Our target is a winged helix-turn-helix transcriptional regulator from Actinomycetes.

Here is its sequence: MIDPESAVPVYKQVARALRERIDDGRLQPGRPLPSELHLQQEFGVARDTVRRAIGHLAELGLVHTVPGRGTFVRAGHHVIDARPGMRVFARKASEAERARFDLSEGAFMLVAEAAGGEVEAWPAESAEVRIPE

And here is the starting nanobody, numbered sequentially along the chain: QVQLQESGGGLVQPGGSLRLSCAASGRTDNIVYLSWFRQAPGKEREFVAVARAEDGRTFYADSVQGRFTVSRDDAKNTVYLQMNSLKPEDTAVYYCAIRRRVGPGLLVWYWGQGTQVTVSS

The structures and binding effects you will meet are all model predictions, and experiments might tell a different story.

Our first variant makes two swaps in the binder's CDR3, R99Y and Y110M, and the predicted annotation is strongly affinity-reducing. R99 originally hydrogen-bonds to the backbone of target D23, while Y110 rests against target R130. The variant cannot be placed reliably on the target, and we can't say which swap is responsible. The starting design remains the incumbent, our best so far.

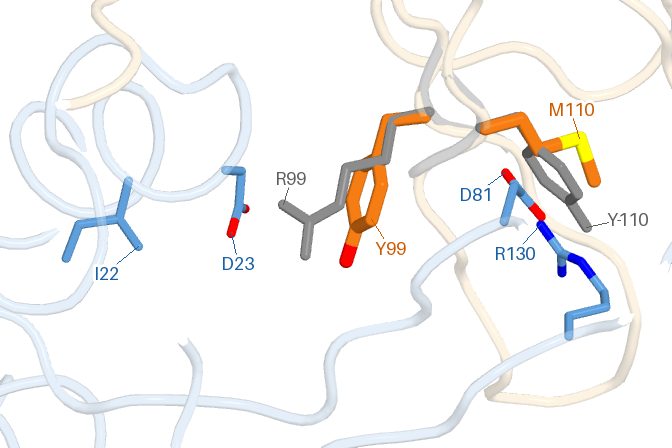
R99Y and Y110M are laid onto the earlier pose, with old side chains gray, new ones orange, and target I22, D23, D81 and R130 blue. Dashes in these pictures mark polar contacts in a single prediction; a bond that most other predictions lack is treated as absent in the text.

Next come L106Y and W109Q, also in CDR3, and this variant's predicted affinity decreases. L106 has no lasting contact to lose, but W109 lies against target D24 and G25. Losing that ring is a plausible cause, though we have no trustworthy pose to check.

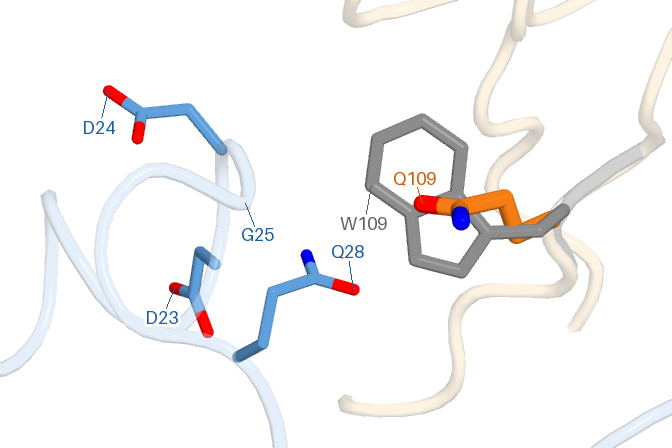
W109Q is shown with target D23, D24, G25 and Q28.

Now take W109F alone. Predicted affinity following this swap turns out essentially unchanged. The smaller ring keeps target G25 and trades D24 for P29, so phenylalanine seems an adequate substitute in this setting. The incumbent stays.

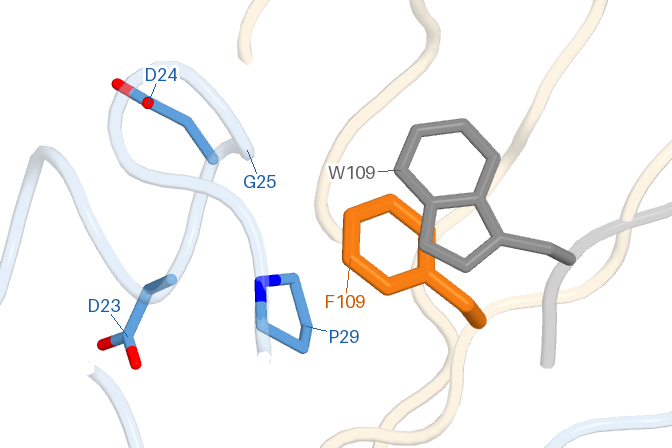
W109F is shown with target D23, D24, G25 and P29.

The computed affinity conferred by R99F with Y110F trails the incumbent's by a wide margin. Again, no dependable pose emerges. Like tyrosine, phenylalanine at 99 probably cannot reproduce arginine's bond to the target D23 backbone, but position 110 changes both times too.

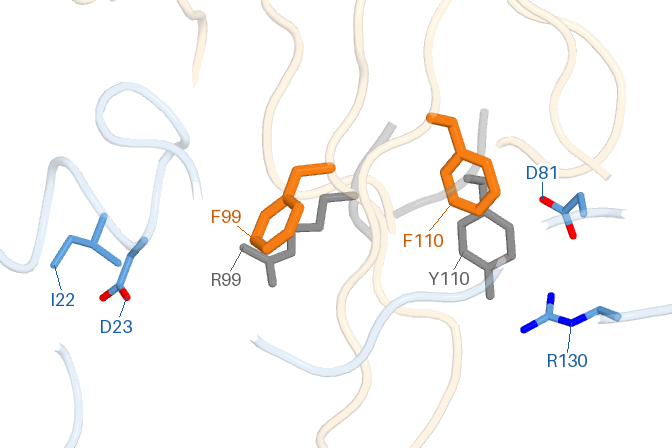
R99F and Y110F appear with target I22, D23, D81 and R130.

Still in CDR3, the P104S and V108I form is predicted to grip the target more tightly. Where proline has no stable contact, S104 hydrogen-bonds to target E120 and makes a backbone hydrogen bond with E118. Position 108 lets go of target V79, the pose shifts, and binder R101 gains a salt bridge to target D81. The loop may now fit this acidic strand surface better, and both swaps enter the incumbent.

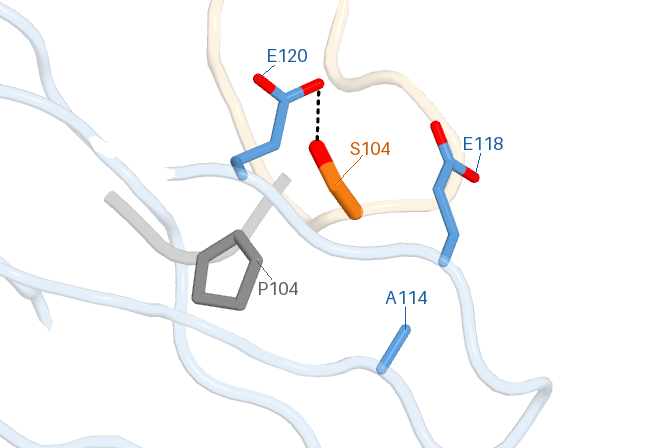
P104S appears with target A114, E118 and E120, the old binder laid onto the new pose.

For A53N, in CDR2, the predicted annotation is affinity-enhancing. Neither residue holds a contact with the target, so the effect is probably indirect. Binder R52 gains a salt bridge to target D24, despite nearing the like-charged R26, and binder Y33 hydrogen-bonds to target R130. We carry A53N forward.

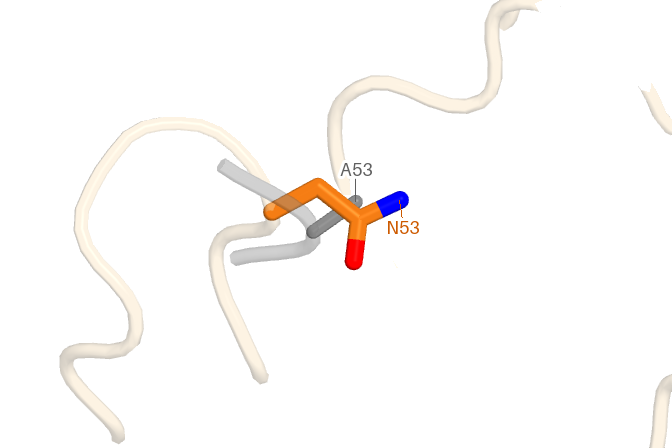
A53N is shown with no target residue close enough to draw.

With S35N in CDR1 and R100Q in CDR3, the variant's modelled affinity increases. Serine only grazes target D24, whereas the longer asparagine hydrogen-bonds to its backbone. Binder position 100 has no regular partner before or after, so that bond is the likelier explanation, though it isn't tested alone. Both swaps join the incumbent.

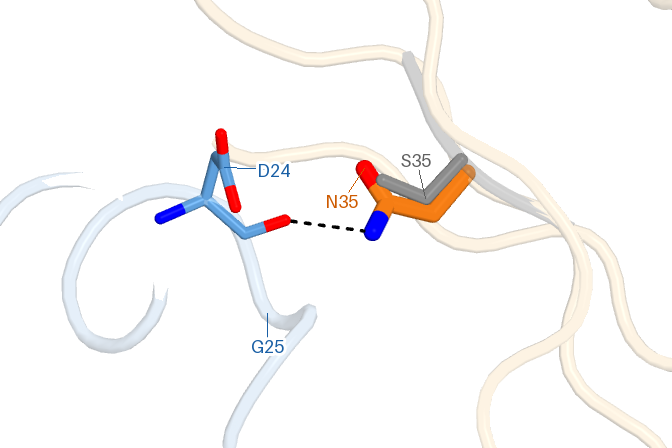
S35N is shown with target D24 and G25.

Predicted affinity following R101N and G103D, in CDR3, turns out much lower. The salt bridge to target D81 disappears, as does glycine's light touch on target A114 and E118, and the pose shifts. Removing a positive charge while adding a negative one probably suits this acidic patch poorly.

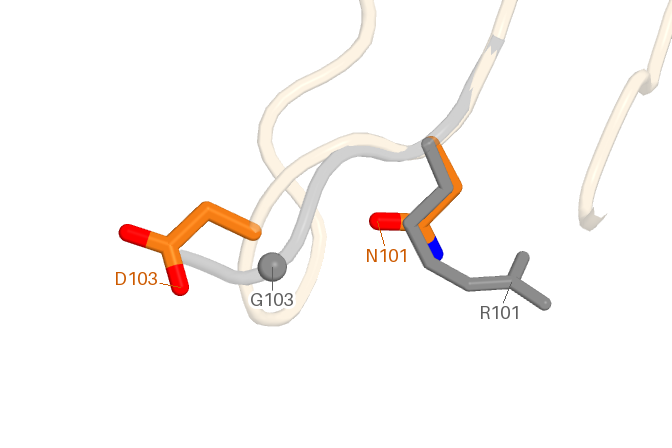
R101N and G103D are shown with the old binder laid onto the new pose.

The expected affinity conferred by Y33G in CDR1 and L107G in CDR3 roughly equals the incumbent's. Position 33 gives up target D23 and D24, and 107 loses its packing and backbone pairing with target V79. In the shifted pose, binder V32 takes over against D23 and D24, which may compensate. Neither swap is kept.

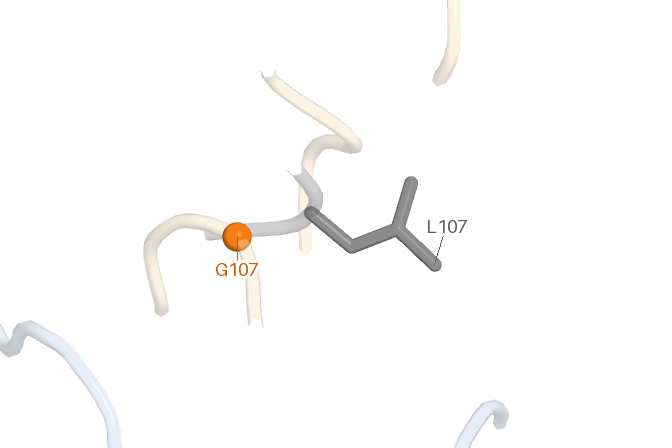
L107G is shown with the old binder superposed on the new pose.

We return to W109F, now on the current incumbent. This form is predicted to grip far less tightly. Tryptophan sits against target D24 and G25, but phenylalanine merely brushes them, and binder L106 loses target E120. So a swap tolerated earlier can become costly, perhaps because the loop now sits differently.

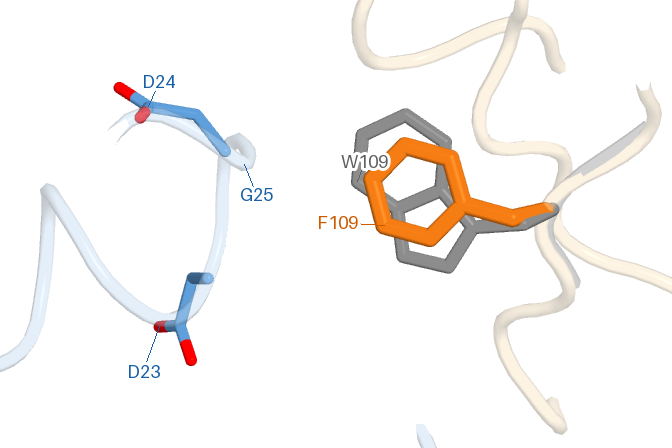
W109F appears beside target D23, D24 and G25.

For L106P, the predicted annotation is strongly affinity-reducing. By now this CDR3 leucine nestles against target I80, E120 and W122. Proline keeps none of that, and as the pose shifts, binder R101 stops packing against target D81. Both lost hydrophobic contact and a constrained backbone could contribute.

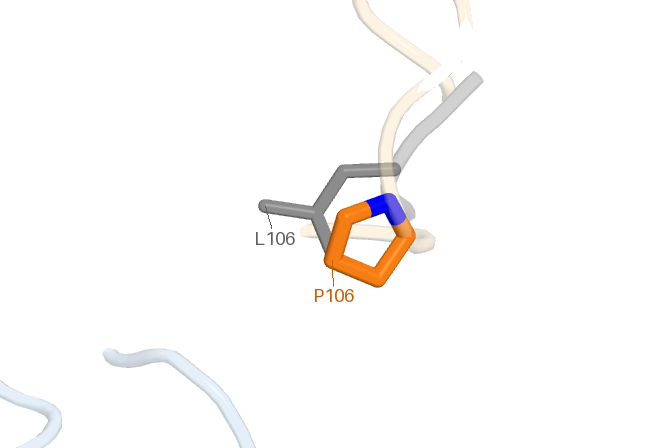
L106P is shown with the old binder laid onto the new pose.

With N53W in CDR2 and S104P in CDR3, the variant's computed affinity falls sharply. Position 53 still has no partner, and restoring proline removes the hydrogen bond to target E120. The pose moves, and binder R52 loses its salt bridge to target D24. Either swap could be responsible.

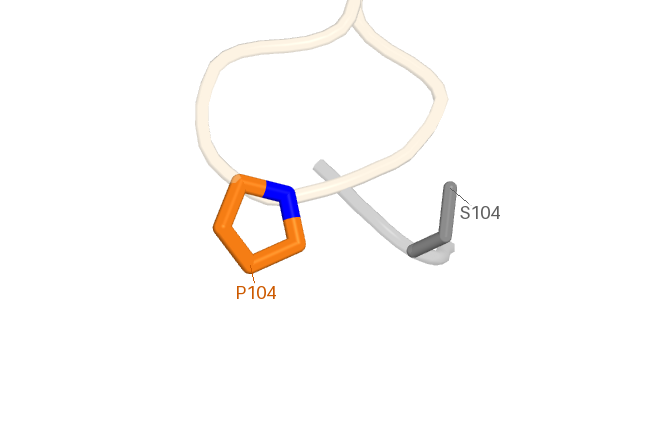
S104P is shown with the old binder overlaid on the new pose.

Predicted affinity following E54D in CDR2 and G105K in CDR3 turns out lower. E54's salt bridge to target R130 and G105's backbone pairing with target D81 both vanish as the pose shifts. Aspartate may be too short to reach, and lysine may disfavor a loop shape that glycine allows.

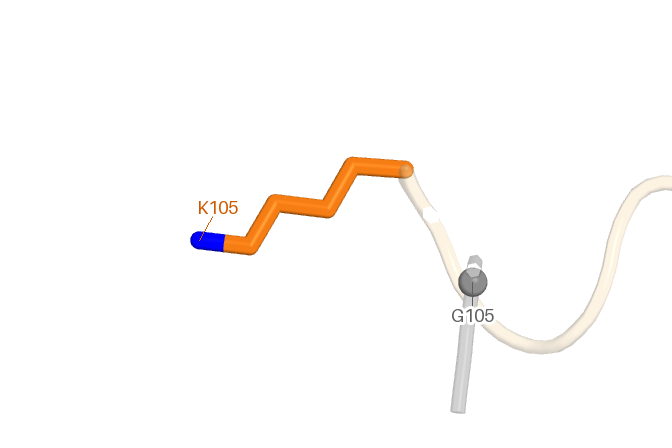
G105K is shown with the old binder laid onto the new pose.

The modelled affinity conferred by R99N and S104D falls far short of the incumbent's. These CDR3 positions lose their hydrogen bonds to the target's D23 backbone and E120, respectively, and the binder adopts a different pose. Asparagine lacks arginine's reach, and aspartate is plausibly repelled by E120.

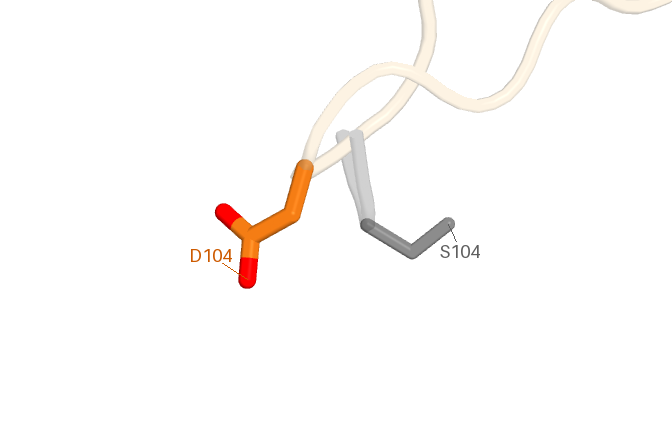
S104D is shown with the old binder superposed on the new pose.

In CDR2, the E54N and R57L form is predicted to grip much less tightly. E54 normally pairs with target R130, and R57 with target E20. Neither neutral replacement stays in contact. Binder R52 picks up a salt bridge to E20, apparently too little to make up the loss.

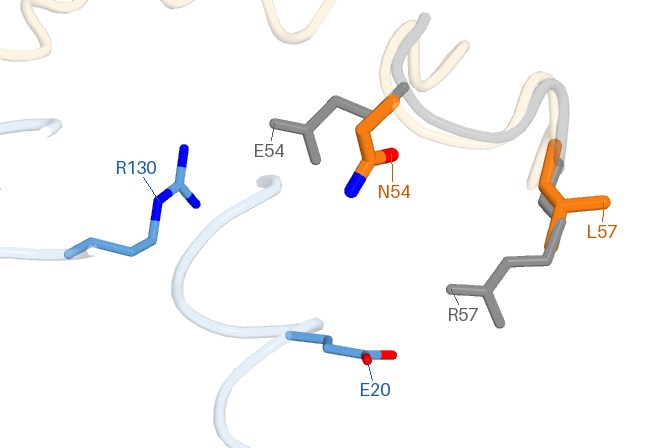
E54N and R57L appear with target E20 and R130.

Back in CDR3, for R101E with S104D, the predicted annotation is strongly affinity-reducing. Their contacts with target D81 and E120 disappear, and the shifted pose also breaks binder G105's backbone bond to D81. We have put acids opposite acids, so repulsion is a reasonable inference.

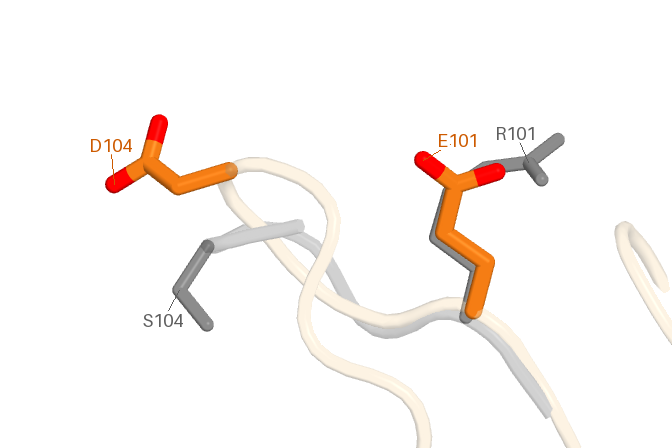
R101E and S104D are shown with the old binder laid onto the new pose.

With R101T and S104Y at those same positions, the variant's predicted affinity drops steeply. Threonine hydrogen-bonds to target D81, and tyrosine lies across target A114, E118, V119 and E120. But R101's salt bridge and S104's hydrogen bond are gone, suggesting that simply touching this patch is not enough.

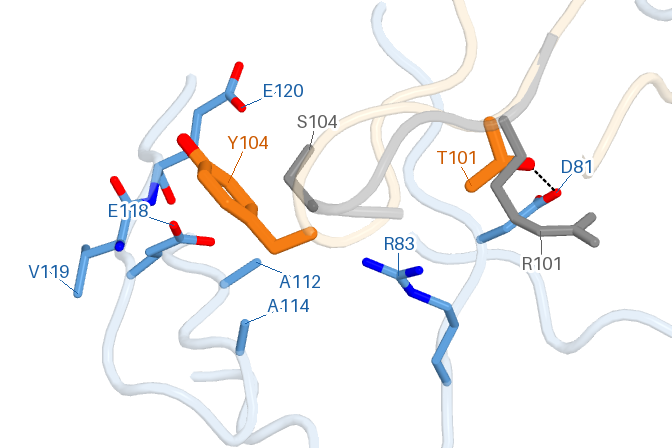
R101T and S104Y appear with target residues including D81, A114, E118, V119 and E120.

Computed affinity following N35T, in CDR1, turns out about the same. Threonine makes asparagine's hydrogen bond to the target D24 backbone, so either small polar side chain seems to serve. The incumbent keeps N35.

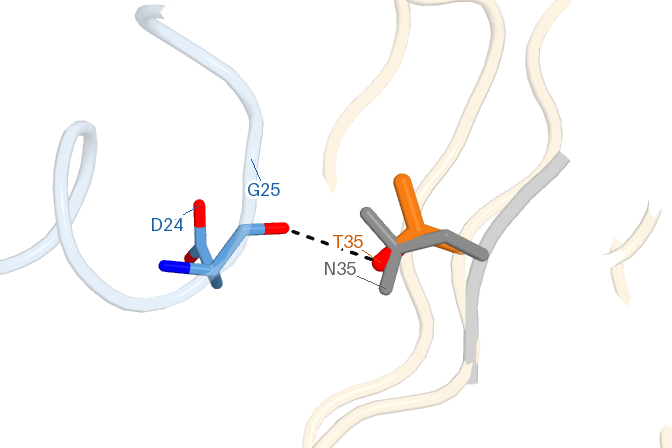
N35T is shown with target D24 and G25.

That leaves our best design carrying S35N, A53N, R100Q, P104S and V108I, with a confidently modelled interface and far better predicted binding than the start.

Here is its sequence: QVQLQESGGGLVQPGGSLRLSCAASGRTDNIVYLNWFRQAPGKEREFVAVARNEDGRTFYADSVQGRFTVSRDDAKNTVYLQMNSLKPEDTAVYYCAIRQRVGSGLLIWYWGQGTQVTVSS

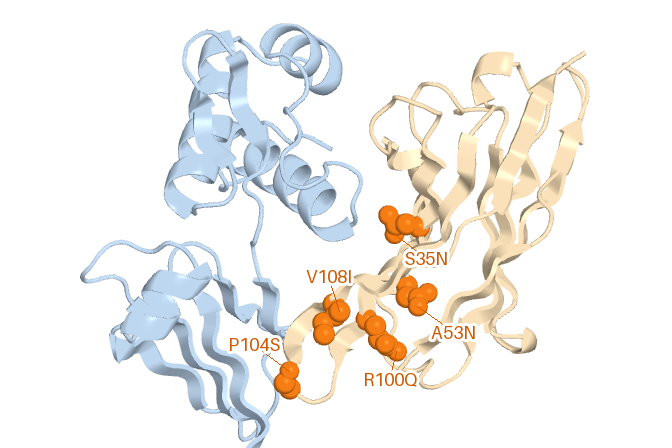
The whole final complex shows the target in pale blue, the binder in pale orange, and side chains changed from the start as orange spheres.

So what does this target want? Around its D23, D24 and G25, the predictions favor tryptophan at binder 109 and side chains that hydrogen-bond to the target backbone: arginine at 99, and asparagine or threonine at 35. Binder F37, E44, R45, F47, V50 and F59 cover the target stretch from D24 to R31, though no swap tests them.

Along the target's strands, the predictions favor a CDR3 with positive R101 facing target D81, small polar S104 facing target E120, and hydrophobic L106 against target I80 and W122. Binder G105 and L107 pair with the target backbone, although replacing L107 and Y33 together with glycine is tolerated. In CDR2, they favor asparagine at 53 and complementary charges, with binder R52, E54 and R57 meeting target D24, R130 and E20.

The predictions disfavor acids at binder 101, 103 and 104, proline at 104 or 106, a smaller side chain at 109 in the final design, and loss of R99 or the CDR2 salt bridges. Much of this comes from paired swaps, so the firmest single-position lessons are those at 35, 53, 106 and 109.